Side-chain substitutions in a minibinder against pectinesterase

The target is a pectinesterase from Pentapetalae.

Target sequence: MLTPSQRSAAVGTNFIAKGITFENFAGTAKHQAVAVRSNSDFSVFHQCSFIGYQDTLYVHSFRQFYRECDIYGTVDFIFGNAAVVFQKCNLYARQPDLNQKNLFTAQGRDDPNQNTGISIIQCKIAAGSELIPNQTLFKSYLGRPWREYSRTVIMQSYIGDLIDPAGWLEWSGIQVYSGLNLSVISKRLK

Starting binder: MSELEEAFEKYEEDFDRREDFMDVVKENGLEDDEDVKEELDELDEALEKAVDKLFEVLMKNMQ

All structures and effects described here are computed predictions, and none has been confirmed by experiment.

1. With Asp44Glu applied to the binder's second helix, predicted binding is greatly reduced. Asp44 rests against target Met155, whereas the mutant cannot be placed reliably on the target. The original contact does not explain why an extra methylene group costs so much. The starting design remains the incumbent.

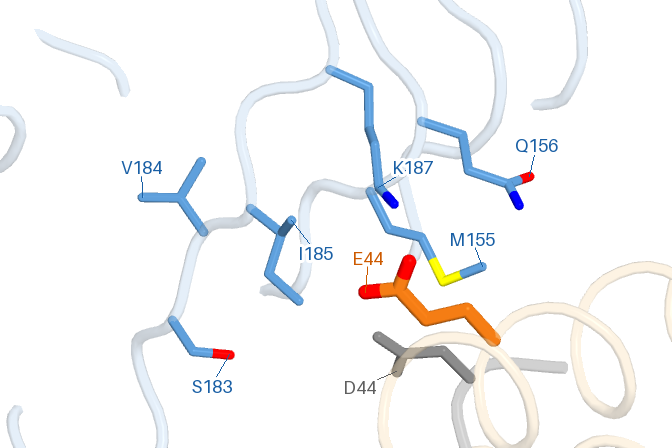
Asp44Glu near target Met155 and Gln156, with the old side chain in gray, the new one in orange and target residues in blue. The close-ups each come from a single predicted structure, whose polar contacts are dashed; a bond that most other predictions lack is treated as absent in the text.

2. As a variant of the incumbent, the mutant carrying Glu5Arg and Lys26Ser is predicted to be a much weaker binder. In the binder's first helix, Glu5 lies against target Phe42 and Lys26 hydrogen-bonds to target Asn181. The mutant has no dependable binding mode, and either the charge reversal or the shortened side chain could be responsible.

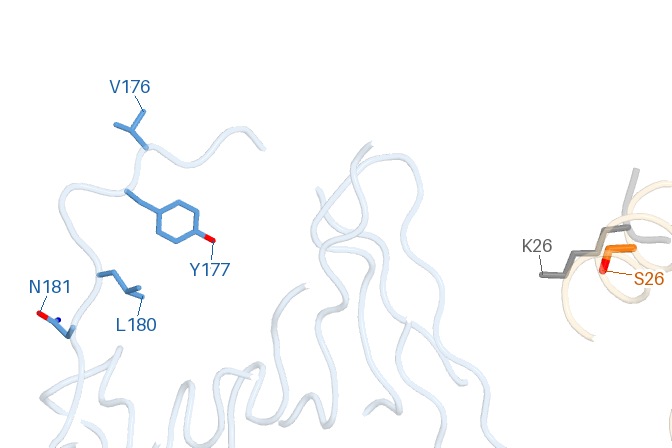
Lys26Ser beside target Tyr177, Leu180 and Asn181.

3. Phe15Trp, compared with the incumbent, is predicted to reduce affinity sharply. Phe15, in the first helix, fits against target Gly117, Arg151 and Val153, but with tryptophan no convincing complex emerges. The site probably cannot accommodate the larger indole ring.

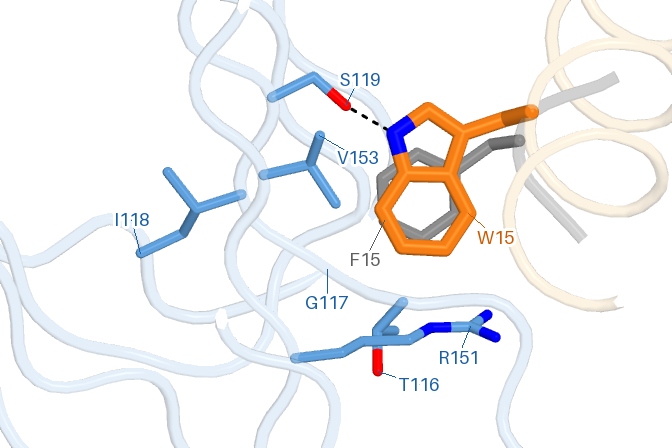
Phe15Trp among target Gly117, Arg151 and Val153.

4. Following Met22His and Val51Trp, the modelled complex is far less stable. Binder Met22 only grazes target Asn181, and histidine finds no lasting partner. Val51, in the second helix, sits among target Phe65, Val85, Gln87 and Ile121. With tryptophan there, the binder docks differently and the ring meets target Phe42, Arg63, Phe65, Ala83 and Val85. Excess bulk at position 51 is a plausible cause, though the substitutions are not separated.

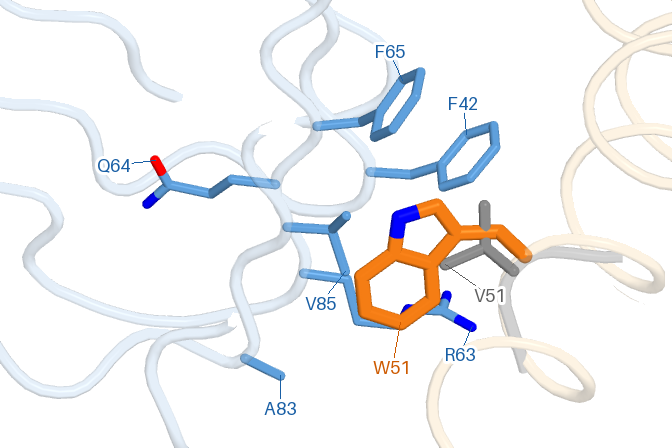
Val51Trp near target Phe42, Phe65 and Val85, with the old binder overlaid on the new pose.

5. With Phe15Leu and Phe55Tyr applied, binding is expected to be reduced. Binder Leu15 retains target Arg151 and Val153 but loses Gly117. On the second helix, Tyr55 retains target Phe65 and Arg67 but loses His46. Either loss may matter, and a new contact between binder Glu12 and target Asn115 apparently does not compensate.

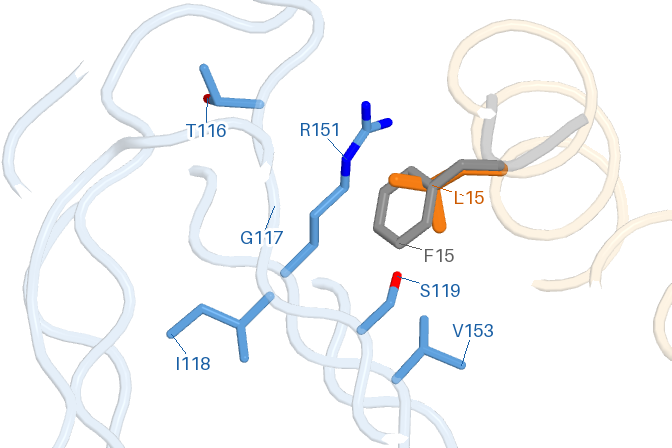
Phe15Leu among target Gly117, Arg151 and Val153.

6. As a variant of the incumbent, Phe55Trp is predicted to be a much stronger binder. The indole keeps the phenyl ring's contacts with target His46, Phe65 and Arg67 and extends to Val44, although binder Met59 loses touch with target His46. A broader aromatic face probably covers this patch of rings and arginine more fully. The mutant becomes the incumbent.

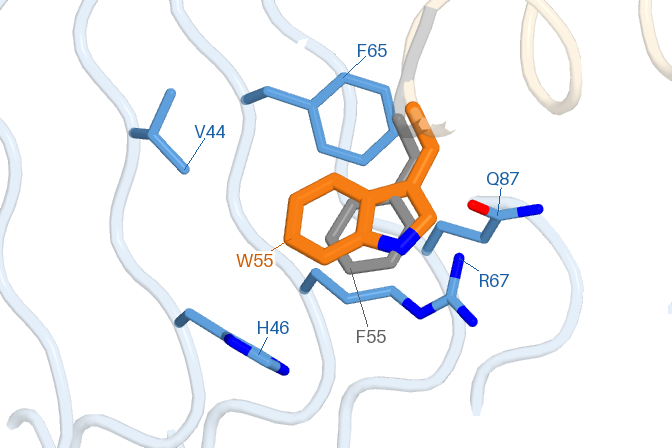
Phe55Trp beside target Val44, His46, Phe65 and Arg67.

7. The pair Phe8Trp and Leu58Tyr, compared with the incumbent, is predicted to enhance affinity. In the first helix, Phe8 contacts target Phe42, Arg63 and Gln64, and tryptophan adds Phe65, Ala83 and Val85. In the second, Tyr58 preserves leucine's contacts with target Val44 and Phe65, reaches Phe42, and hydrogen-bonds to the backbone of Phe42 and Ser43, which a leucine side chain cannot do. Binder Trp55 and Met62 relinquish target Val44. Wider packing and new hydrogen bonds could each contribute, and both substitutions join Trp55 in the incumbent.

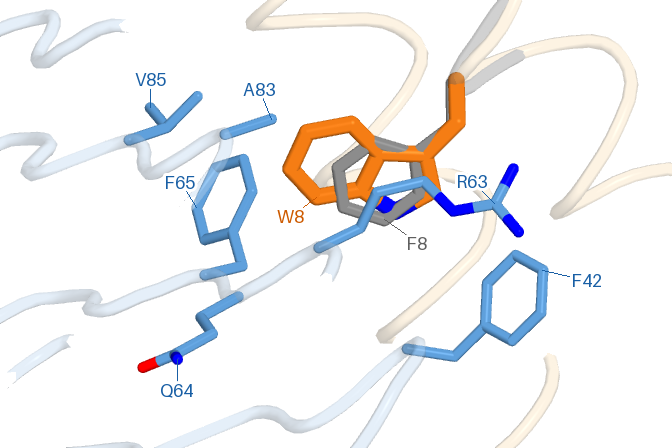
Phe8Trp among target Phe42, Arg63, Phe65 and Val85.

8. Following Leu40Ile, the computed complex is about equally stable. Leu40, in the second helix, merely brushes target Asn181, and isoleucine makes no persistent contact, so there seems little to gain or lose. The incumbent keeps leucine.

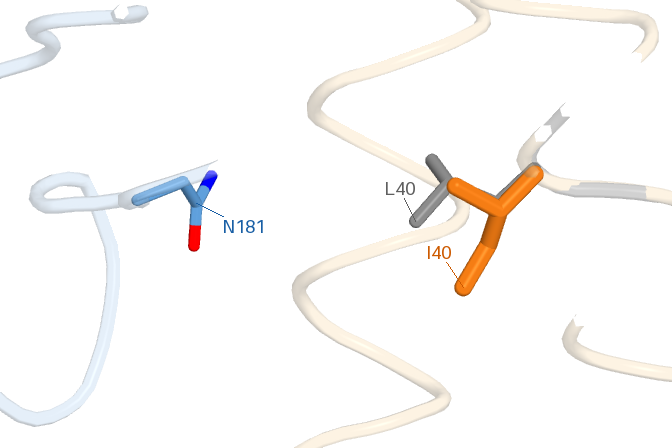
Leu40Ile near target Asn181.

9. With Asp16Asn applied, predicted binding is roughly maintained. The salt bridge from this first-helix position to target Arg151 gives way to hydrogen bonds with target Asn115 and Arg151. A neutral amide appears able to stand in for the charge, but it is not adopted.

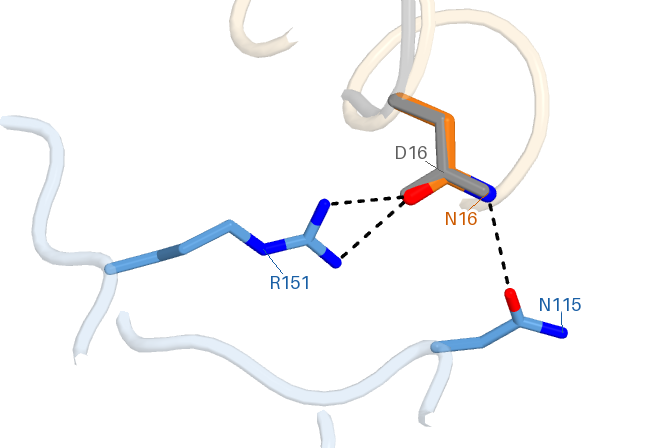
Asp16Asn beside target Asn115 and Arg151.

10. The mutant combining Leu40Tyr and Val51Asp is predicted to be a far weaker binder than the incumbent. Binder Tyr40 has no steady partner, while Asp51 retains only a glancing contact with target Phe65. The binder shifts, and its Tyr11, Arg18 and Glu48 lose their packing against target Ser119, Val153 and Gln156, respectively. The cost of burying a carboxylate in a largely nonpolar site is the likeliest explanation, though a part for Tyr40 cannot be excluded.

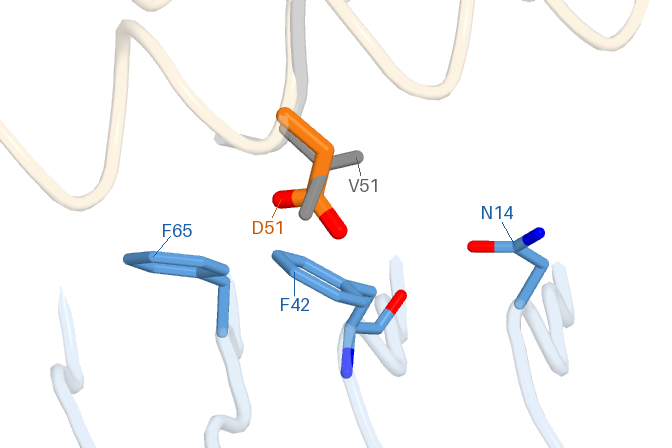
Val51Asp with target Asn14, Phe42 and Phe65, the old binder overlaid on the new pose.

11. Val51Met, compared with the incumbent, is predicted to leave affinity about the same. Methionine holds target Val85 and Ile121 but gives up Phe65 and Gln87, and binder Glu48 no longer rests on target Gln156. A flexible nonpolar chain seems able to adapt to the site without improving on valine, which stays.

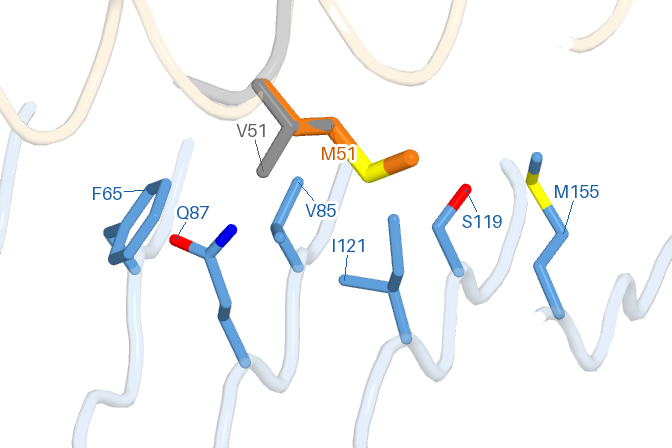
Val51Met among target Phe65, Val85, Gln87 and Ile121.

12. Following Glu19Val and Lys26Val, both in the first helix, the modelled complex is similarly stable. Val19 keeps target Arg151 but loses Val153, as binder Arg18 also withdraws from that valine. Position 26 trades target Tyr177 for Leu180. Neither charged side chain appears essential in this background, and the incumbent is unchanged.

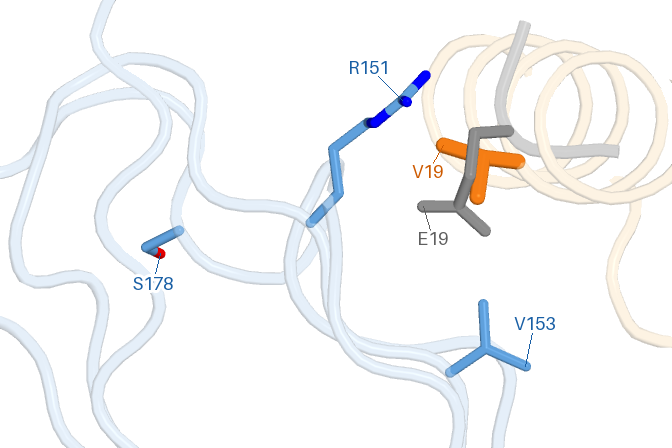
Glu19Val near target Arg151, Val153 and Ser178.

13. With Glu19Ser and Val51Thr applied, binding is expected to be broadly maintained. Binder Ser19 touches target Arg151 but not Val153, and Thr51 keeps target Phe65, Gln87 and Ile121 but not Val85. Binder Lys26 gains a hydrogen bond to the backbone of target Leu180, while binder Tyr11 loses its packing against target Ser119. Threonine is probably tolerated because it is uncharged and shaped like valine. Neither substitution is retained.

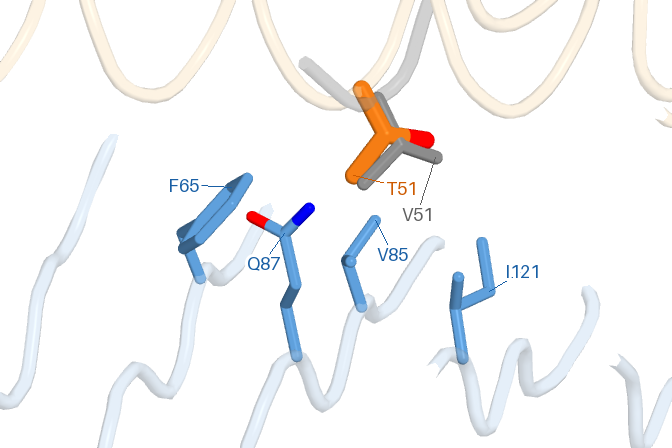
Val51Thr among target Phe65, Val85, Gln87 and Ile121.

14. As a variant of the incumbent, Phe15Glu is predicted to be a weaker binder. Glutamate forms a salt bridge with target Arg151 but abandons Gly117 and Val153. Binder Glu19 gains salt bridges to target Arg109 and Arg151, and binder Glu12 reaches target Asn115, yet binder Arg18 and Glu19 both leave target Val153. The added ion pairs apparently cannot repay the lost nonpolar packing.

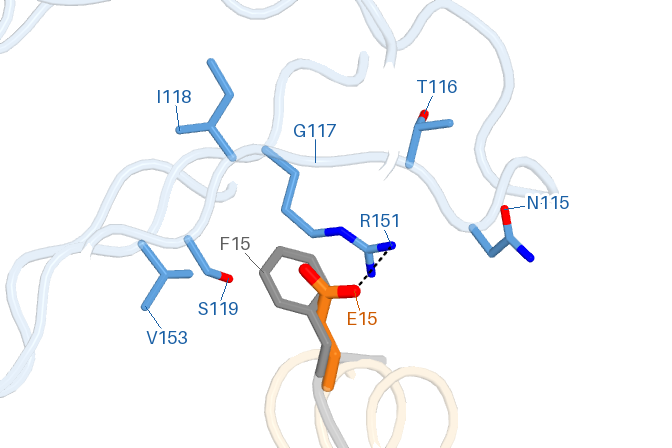
Phe15Glu among target Gly117, Arg151 and Val153.

15. The pair Trp8Phe and Glu19Val, compared with the incumbent, is predicted to preserve affinity approximately. Binder Phe8 loses target Phe65 and Val85, and Val19 exchanges target Val153 for Asn181. Binder Tyr58 loses its hydrogen bond to target Phe42, and binder Arg18 leaves target Val153. In return, binder Phe15 meets target Ser119, and binder Trp55 and Met62 regain target Val44. This hints that Tyr58 supplies much of the gain in mutant 7, although the change at position 19 prevents a clean assignment. The incumbent stands.

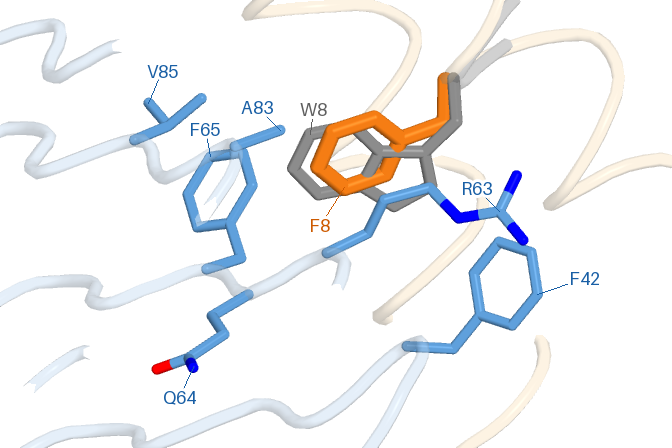
Trp8Phe among target Phe42, Arg63, Phe65 and Val85.

16. Following Glu19Asp and Asp44Leu, the predicted stability of the complex is about the same. Binder Asp19 leaves target Val153 but forms a salt bridge with target Arg151 and a hydrogen bond with Asn181. Binder Leu44 keeps target Met155 and adds Ile185, both suitable neighbours for a nonpolar chain. Position 44 thus seems not to require an acid, but the pair is not carried forward.

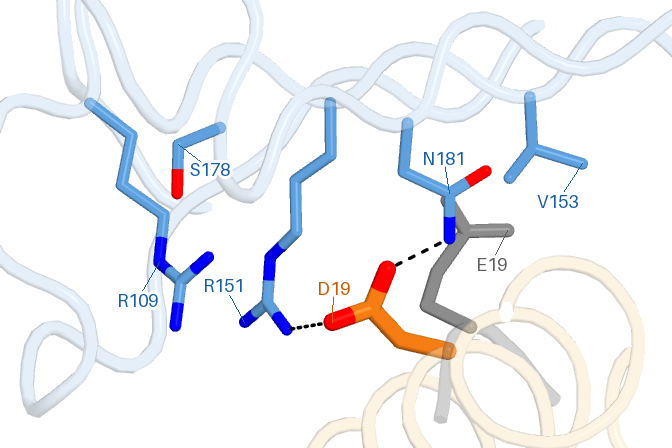
Glu19Asp near target Arg151, Val153 and Asn181.

17. With Phe15Met applied, computed binding is essentially maintained. Methionine loses target Gly117 but still covers Arg151 and Val153. As in mutant 14, binder Glu12 reaches target Asn115, and binder Glu19 trades target Val153 for salt bridges to Arg109 and Arg151. Because these adjustments are shared, the comparison suggests that nonpolar character at position 15 is what sets methionine apart from glutamate. Phenylalanine stays.

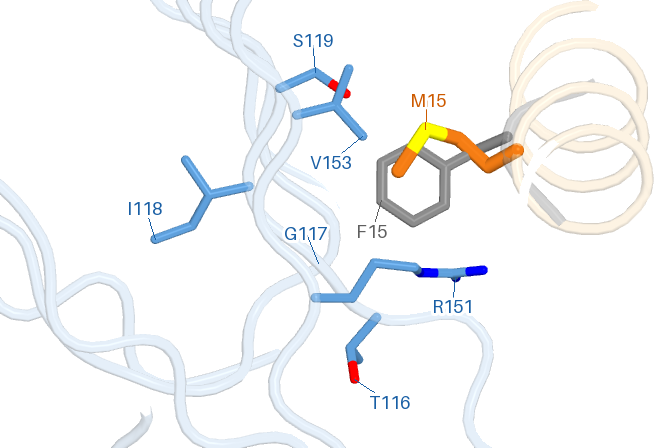
Phe15Met among target Gly117, Arg151 and Val153.

The best design overall is mutant 7, which carries Phe8Trp, Phe55Trp and Leu58Tyr. Its interface is modelled with confidence, and it is predicted to bind far better than the starting design.

Final binder: MSELEEAWEKYEEDFDRREDFMDVVKENGLEDDEDVKEELDELDEALEKAVDKLWEVYMKNMQ

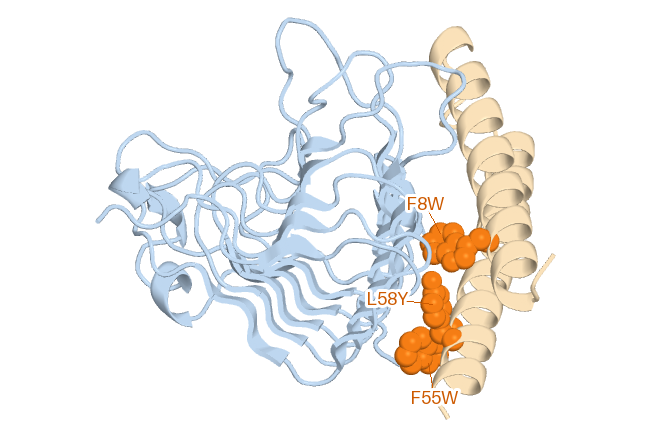
The final complex, with the target in pale blue, the binder in pale orange and the substituted side chains as orange spheres.

The predictions favor a binder whose helices lay aromatic and nonpolar side chains across the target's strands, especially around target Phe65. The clearest preference is for tryptophan at binder position 55, against target His46, Phe65 and Arg67. Tyrosine at 58, which combines packing with hydrogen bonding to the target backbone, is favored alongside tryptophan or phenylalanine at 8. Position 15 suits phenylalanine or methionine against target Arg151 and Val153, and position 51 suits an uncharged residue of modest bulk, such as valine, methionine or threonine.

The binder's polar positions 16, 19 and 26 are more permissive in the improved design, and extra salt bridges bring no evident gain in predicted affinity. The substitutions to avoid are tryptophan or glutamate at 15 and glutamate at 44. On the less direct evidence of double mutants, the predictions also disfavor tryptophan or aspartate at 51, Glu5Arg with Lys26Ser, and Phe15Leu with Phe55Tyr.